The ribosomal subunit interface protein from the DPANN group presents a mixed chemical problem. Its site is largely helical, with exposed valine and isoleucine side chains lying among acidic and basic ones, so a binder has to cover nonpolar surface while accommodating charges of both signs.

Target sequence: MEPIQIIGMDKIENDVDRETVNKIVNIYYEKIQRSLKNITNVTLHVKSHSKGGKAKKWDLRVKVIAPTKVFEAQESDWELARTLHRVFKNIEREIEHYFKD

Starting minibinder, 93 residues: MEELAEELFEEWANESERNRRFRRQMSKKAKKAAREIGKAIRAEGKGKSRAELASIIIDVAVRVFGDDDEDFYFVLENLPLLVDFAELVIRRQ

Modelled complex:
């Protein structure tokens, strides 16, 4: 299993959006790796909800697998980078809460 | 050169309430961010696709703000606007 999986990348036709996903996922992977101290798998599922010309609403789900815990979050928004930031921020909050105790 | 990037950033910032709010939230570092993005785009941006420009902007944002700073997150949320800014910088060279 690869440490980073992105499912639904084919749903992203815009080159800026594809590069944004790759860069952001890698940045957050490194942040999560530092937080958990353990090897993790990060899987991002990309979905969009729109037909034709106006706006796409992005639906992003992230699963982080650690040896003893699975962290999941989902966010939806009209801006891909904002959705990515929000969903990964939720993951970071879950990890913080896990270590709080 | 750096003055041009800052002038274009201010012009861009004044075009909408969203852009003005973006600049206001980054006021301490907005000048540095505009300079560093402009510098990187002038050095490496010519002939680059929008995707490649986005990559450059993200790398600059990590360098200038760090990957855990509110300003970095705010750049990510506004990346399409900053790619438009980068293209303006290239056209005005």
């Amino acid at each position: 299993m690869e440490p980073i999986q992105i499912i639904g990348m084919d749903k992203i036709e815009n080159d800026v959006d594809r590069e944004t996903v790759n860069k952001i996922v890698n940045i957050y992977y490194e942040k999560i790796q530092r937080s958990l101290k353990n090897i993790t798998n990060v899987t991002l599922h990309v979905k969009s909800h729109s037909k034709g010309g106006k706006a796409k609403k992005w639906d992003l789900r992230v699963k982080v697998i650690a040896p003893t815990k699975v962290f999941e979050a989902q966010e939806s928004d009209w801006e891909l980078a904002r959705t990515l930031h929000r969903v990964f921020k939720n993951i970071e909050r879950e990890i913080e809460h896990y270590f709080k105790d | 050169m750096e003055e041009l990037a800052e002038e274009l950033f201010e012009e861009w910032a004044n075009e909408s309430e969203r852009n003005r709010r973006f600049r206001r939230q980054m006021s301490k570092k907005a000048k540095k961010a505009a300079r560093e993005i402009g510098k990187a785009i002038r050095a490496e941006g010519k002939g680059k696709s929008r995707a490649e420009l986005a990559s450059i902007i993200i790398d600059v944002a990590v360098r200038v703000f760090g990957d855990d700073d509110e300003d970095f997150y705010f750049v990510l949320e506004n990346l399409p606007l900053l790619v438009d800014f980068a293209e303006l910088v290239i056209r005005r060279q």

All structures and binding outcomes here are computed, and none is measured.

At the start, the binder's helix 4 runs along target Asp15, Val16, Glu19 and Lys23. The following loop reaches target Lys31 and Arg34, and helix 5 meets target Ile24, Ile27, Lys31 and His85. Every mutation is made in the binder, on the running best, which is initially the starting design.

The first design, A51Q, lengthens a helix 4 alanine that rests against target Asp15 and Val16. Predicted affinity declines from the running best. The variant cannot be placed reliably on the target, so its contacts are unknown, but glutamine may need more room than the methyl group it replaces.

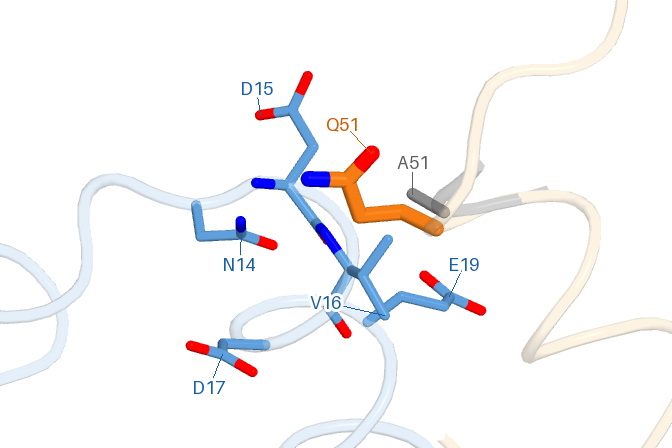
A51Q laid onto the earlier pose near target Asp15, Val16 and Glu19, with the old side chain gray, the new one orange and target residues blue. In every panel, a dashed line is a polar contact in that particular model; some don't hold up in repeat predictions, and the text doesn't count them.

Next come R50Y, F72Y and E77I together. Binder Arg50 grazes target Val16, Phe72 lies against target Ile27, and Glu77 hydrogen-bonds to target His85. The variant's modelled binding falls far short of the running best, with no dependable pose. A hydroxyl added at the nonpolar Ile27 contact could be costly, but the three effects cannot be separated.

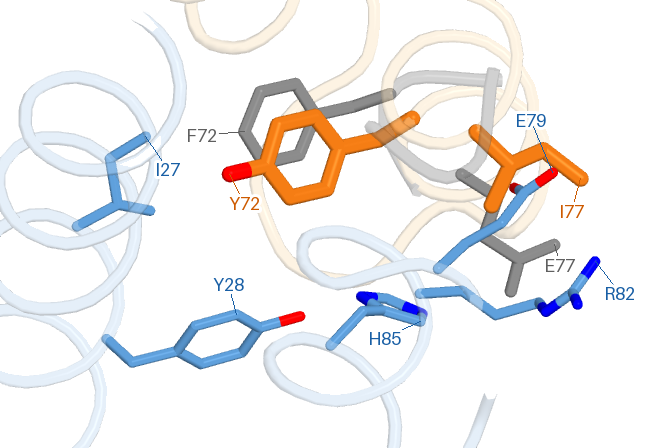
E77I and F72Y with target Ile27, Tyr28, Arg82 and His85.

I58Y puts an aromatic ring on helix 4, where isoleucine leans on target Lys23. With this mutation, engagement is expected to be severely impaired. No clear binding geometry emerges; plausibly the long, rigid tyrosine does not fit between the two helices.

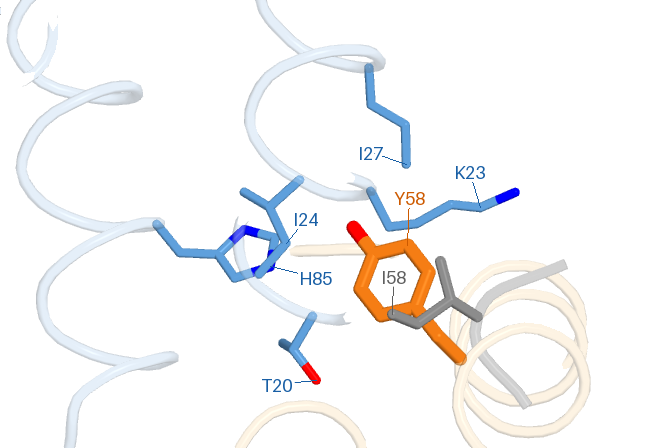
I58Y among target Thr20, Lys23, Ile24 and Ile27.

L76E replaces the helix 5 leucine that covers target Ile24. Next to the running best, the variant is predicted to bind worse, and its placement is uncertain. A carboxylate here would probably have to shed water without finding a polar partner in the isoleucine.

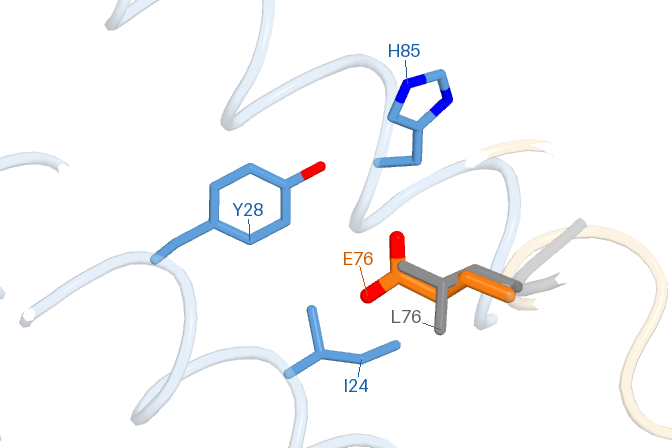
L76E laid onto the earlier pose beside target Ile24, Tyr28 and His85.

R18Q, R50T and D67Q remove three charges. Binder Arg18, on helix 2, has no persistent target contact, and Arg50 only brushes target Val16. Loop residue Asp67 forms a salt bridge with target Arg34 and meets target Lys31 through packing and a backbone hydrogen bond. Computed affinity drops below the running best, and the pose is unresolved. Losing the salt bridge is one possible cause, but either arginine could also matter.

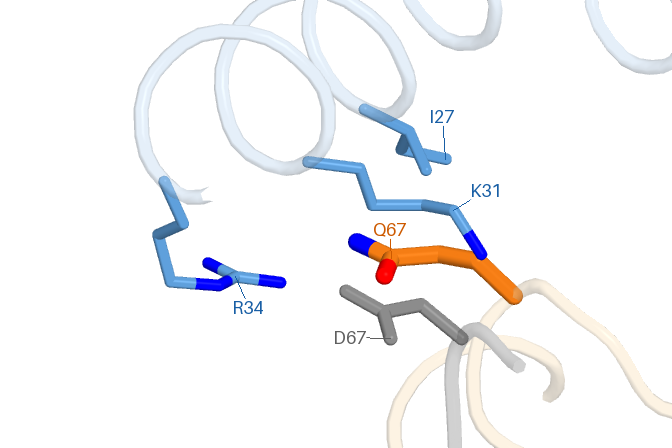
D67Q with target Ile27, Lys31 and Arg34.

A51S adds just a hydroxyl to the alanine facing target Asp15 and Val16. In predicted binding, the variant underperforms the running best, and it yields no trustworthy contacts. Since serine and glutamine both lose ground, the position may be sensitive to polarity, added size or both.

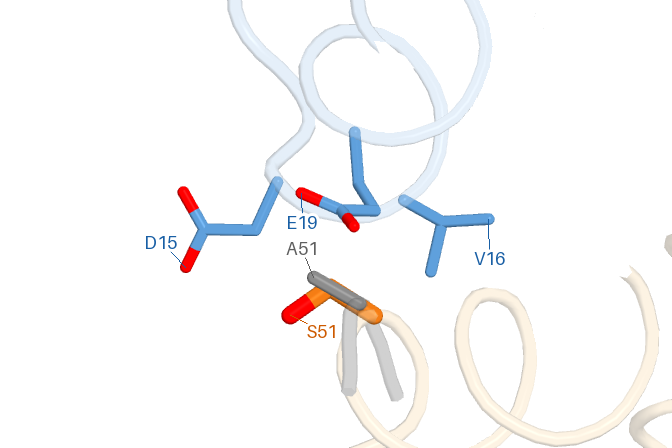
A51S beside target Asp15, Val16 and Glu19.

E77M exchanges the helix 5 glutamate, hydrogen-bonded to target His85, for a flexible nonpolar chain. Engagement is predicted to be preserved. Methionine settles against target Ala81, suggesting that the hydrogen bond is dispensable or that packing compensates for it. The mutation is not carried forward.

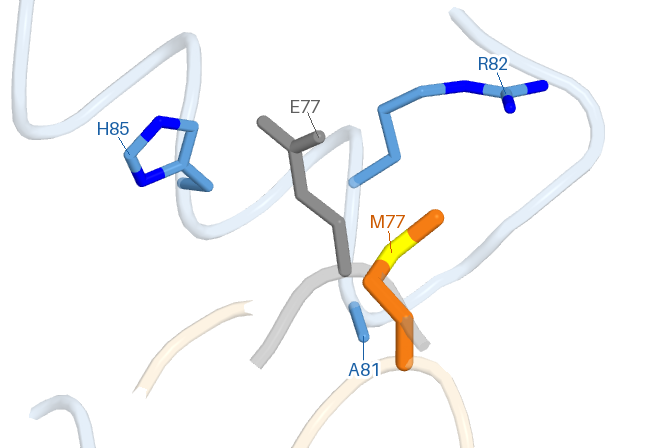
E77M with target Ala81, Arg82 and His85.

Y73N shortens the helix 5 tyrosine that hydrogen-bonds to target Lys31 and lies against target His85. Compared with the running best, the variant is modelled to bind worse, without a settled pose. Asparagine can form hydrogen bonds, but it probably lacks the reach and ring surface to serve both partners.

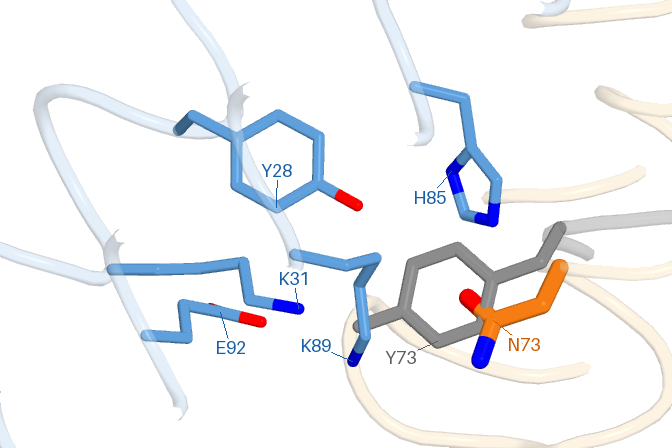
Y73N near target Tyr28, Lys31 and His85.

P80H replaces a helix 5 proline that only skims target Glu79. Predicted affinity improves over the running best. The histidine packs against target Val16 and hydrogen-bonds to target Asp17, while binder Tyr73 gains a hydrogen bond to target Tyr28. The ring seems suited to this half-polar patch, and removing proline may also steady the helix. P80H is carried forward.

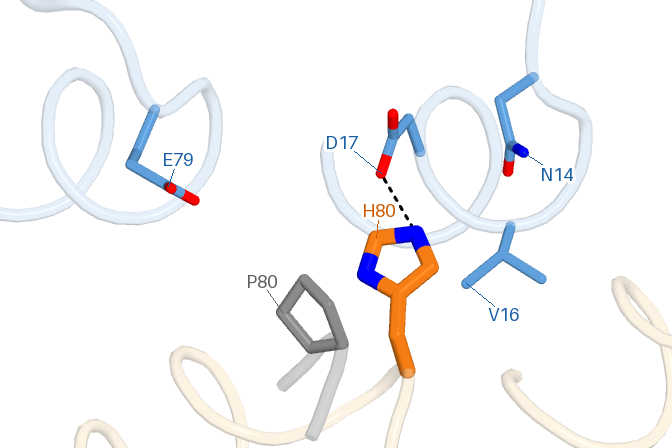
P80H with target Val16, Asp17 and Glu79.

E77K reverses the charge of binder Glu77, which now makes only glancing contact with target Ala81. The variant's computed binding parallels the running best. Lysine brushes target Glu79 and Ala81, and binder Tyr73 trades its hydrogen bond to target Tyr28 for packing against target Arg82. Charge seems to matter little at position 77, and glutamate stays.

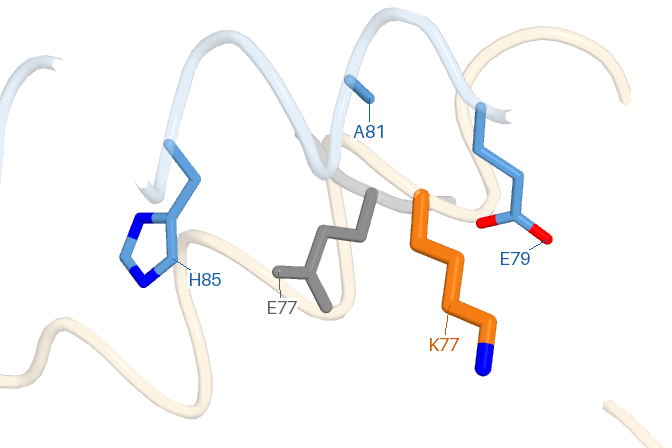
E77K near target Glu79, Ala81 and His85.

H80W enlarges the ring that touches target Val16 and bonds to target Asp17. If the binder takes on this mutation, its engagement is expected to be greatly impaired. The complex has no reliable geometry, but an indole may be too bulky to sit where histidine makes both contacts.

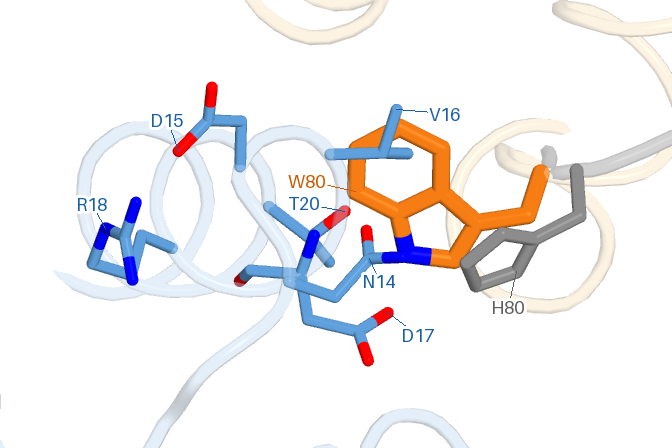
H80W laid onto the earlier pose near target Asn14, Val16, Asp17 and Thr20.

L79I moves the branch point of a helix 5 side chain resting on target Val16. Next to the running best, this variant is predicted to bind better. Isoleucine keeps that contact, while on helix 4, Ser55 gains packing against target Lys23 and Ile58 against target Thr20. The altered shape may let the neighboring helix seat more closely. L79I joins P80H in the running best.

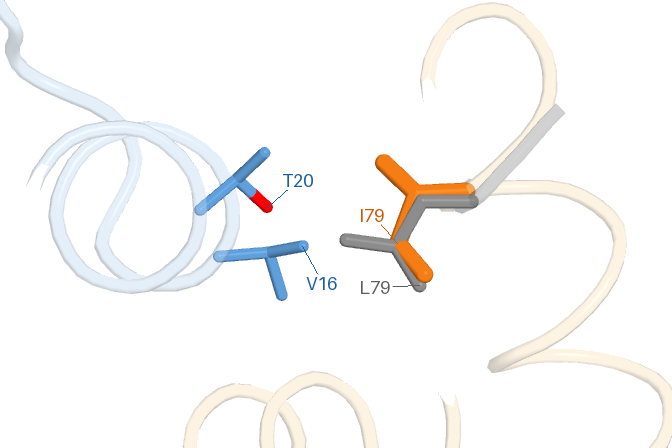
L79I beside target Val16 and Thr20.

G66D adds an acid at a loop glycine with no lasting target contact. Computed affinity shows no real departure from the running best. The aspartate also finds no steady partner, which likely explains the indifference, and glycine is retained.

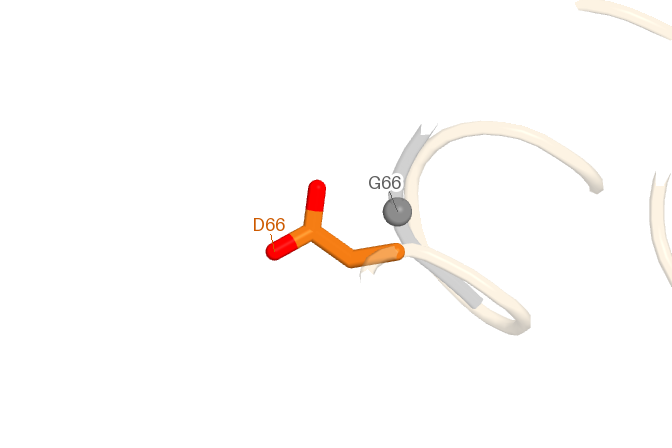
G66D, with no target residue close enough to be drawn.

A51V tries a branched nonpolar residue where alanine now sits against target Asp15. Modelled binding underperforms the running best by a wide margin, and no pose is convincing. With glutamine, serine and valine all disfavored, polarity alone cannot be the explanation. Tight space fits all three results, and alanine's strong preference for helices may contribute.

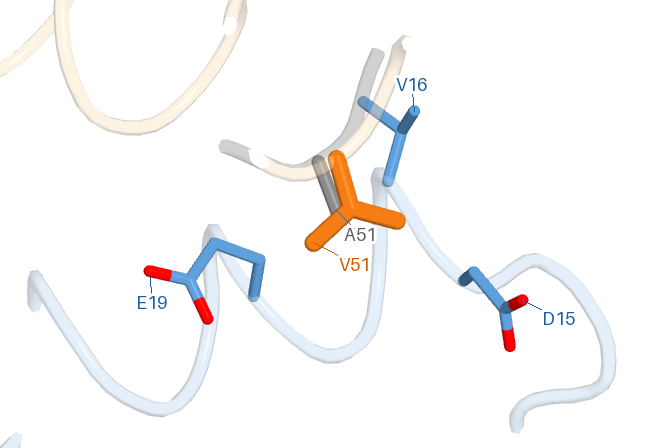
A51V with target Asp15, Val16 and Glu19.

S55Y replaces the helix 4 serine that contacts target Glu19 and Lys23 and hydrogen-bonds to the lysine. Engagement is predicted to be sharply impaired. Tyrosine still touches both residues but loses the hydrogen bond. Elsewhere, binder Asp67 gains contact with target Ile27, and binder Asp68 pairs with target Lys89. These additions may reflect a binder shifted by the large ring into a poorer fit.

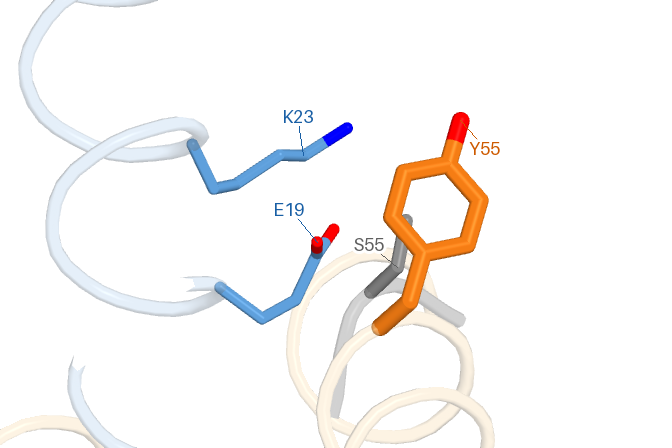
S55Y beside target Glu19 and Lys23.

D67G removes the loop side chain that lies against target Lys31 and pairs with target Arg34. The variant is computed to bind about as well as the running best. Glycine makes no steady contact, while binder Val62 gains packing against target Ile27. The salt bridge appears expendable in this setting, perhaps because water competes for exposed charges. The running best keeps Asp67.

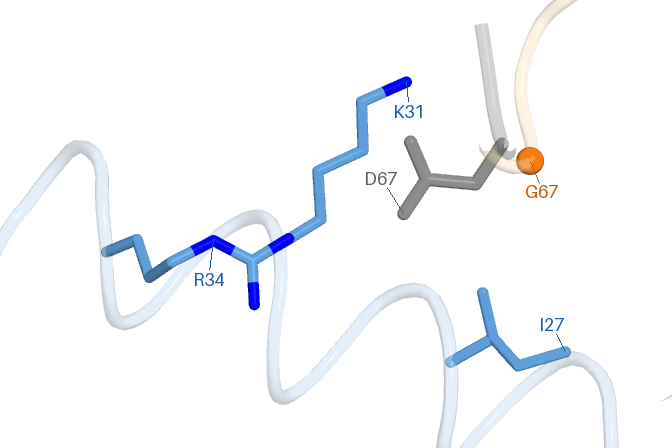
D67G with target Ile27, Lys31 and Arg34.

E15R, S27R and V62K introduce three basic residues. Binder Glu15 on helix 1 and Ser27 in a loop have no regular target contact, and Val62 on helix 4 just reaches target Ile27. Predicted affinity rises above the running best, and all three are carried forward.

Neither arginine engages the target steadily, but binder Lys62 lies along target Ile27 and forms a salt bridge with target Glu30. On helix 5, Phe72 and Glu77 gain packing against target Ile27 and Ala81, respectively, and Tyr73 switches its hydrogen bond from target Tyr28 to Lys31. Binder Ser55 loses its packing against target Lys23. Lysine's nonpolar stem and charged tip offer a plausible explanation, although no design isolates it from the arginines.

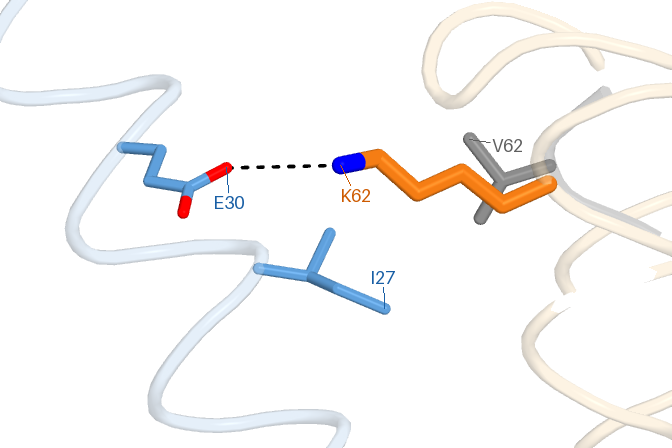
V62K beside target Ile27 and Glu30.

A51L, I58G and F72Y alter three packing positions: Ala51 against target Asp15, Ile58 against target Thr20 and Lys23, and Phe72 against target Ile27. The variant's predicted binding lags far behind the running best, leaving its position on the target undefined. Crowding at 51, a cavity at 58 and a buried hydroxyl at 72 are all possible, and none can be singled out.

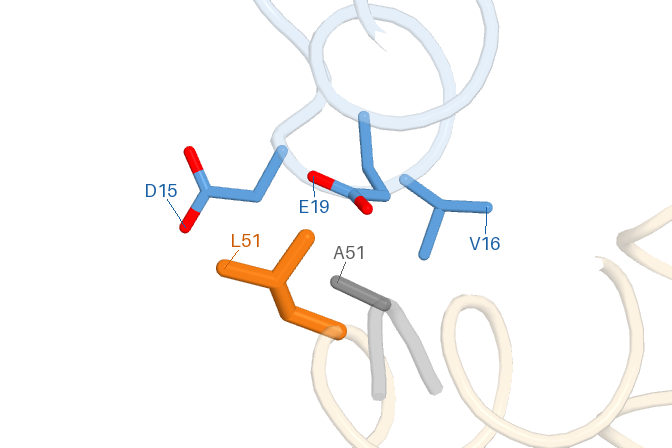
A51L near target Asp15, Val16 and Glu19.

I79L restores the starting leucine where isoleucine touches target Val16. With this mutation, engagement is expected to be strongly impaired. Leucine contacts target Val16 and Thr20, but binder Ile58 loses its own contact with that threonine. Binder Tyr73 also loses its hydrogen bond to target Lys31, and Glu77 its packing against target Ala81. Together with L79I, this suggests that side-chain shape at 79 influences how both helices sit. Isoleucine stays.

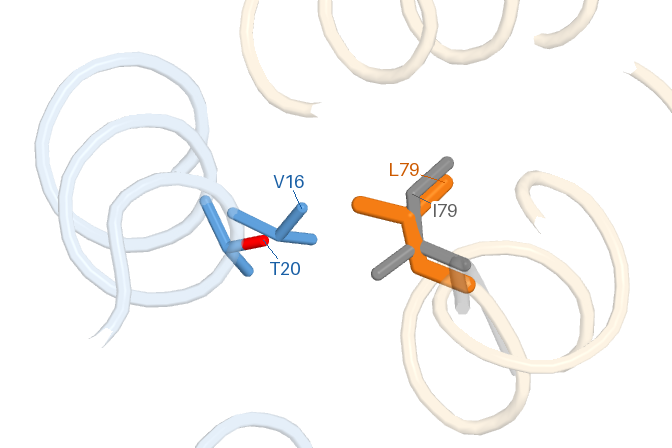
I79L with target Val16 and Thr20.

The best design overall carries E15R, S27R, V62K, L79I and P80H. It is predicted to bind far better than the start, with a confidently modelled interface.

Final sequence: MEELAEELFEEWANRSERNRRFRRQMRKKAKKAAREIGKAIRAEGKGKSRAELASIIIDVAKRVFGDDDEDFYFVLENIHLLVDFAELVIRRQ

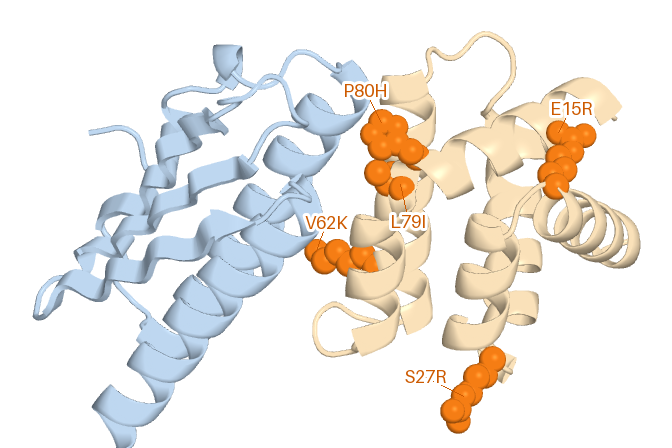
The final complex, with the target pale blue, the binder pale orange and side chains that differ from the start as orange spheres.

For this target, the predictions favor a closely fitting helix 4. That means alanine at 51 against target Asp15, a small hydrogen-bonding serine at 55 beside target Glu19 and Lys23, and isoleucine at 58 against target Thr20 and Lys23. Binder Asp59 pairs with target Lys23, though it is never varied. Lysine at 62 spans target Ile27 and Glu30, with the caveat that its benefit is seen only alongside binder Arg15 and Arg27.

On helix 5, the favored pattern is nonpolar cover for nonpolar target residues: Phe72 on Ile27, Leu76 on Ile24 and Ile79 on Val16. Rings that can also hydrogen-bond suit the mixed patches, with binder Tyr73 reaching target Tyr28, Lys31 and His85, and binder His80 reaching target Val16 and Asp17.

Binder positions 66, 67 and 77 tolerate the single mutations tried, without gaining from them. The predictions argue against enlarging Ala51, placing tyrosine at 55 or 58, shortening Tyr73 to asparagine, or using glutamate at 76, leucine at 79 or tryptophan at 80. Tyrosine at 72 is also suspect, although it is tested only in combination.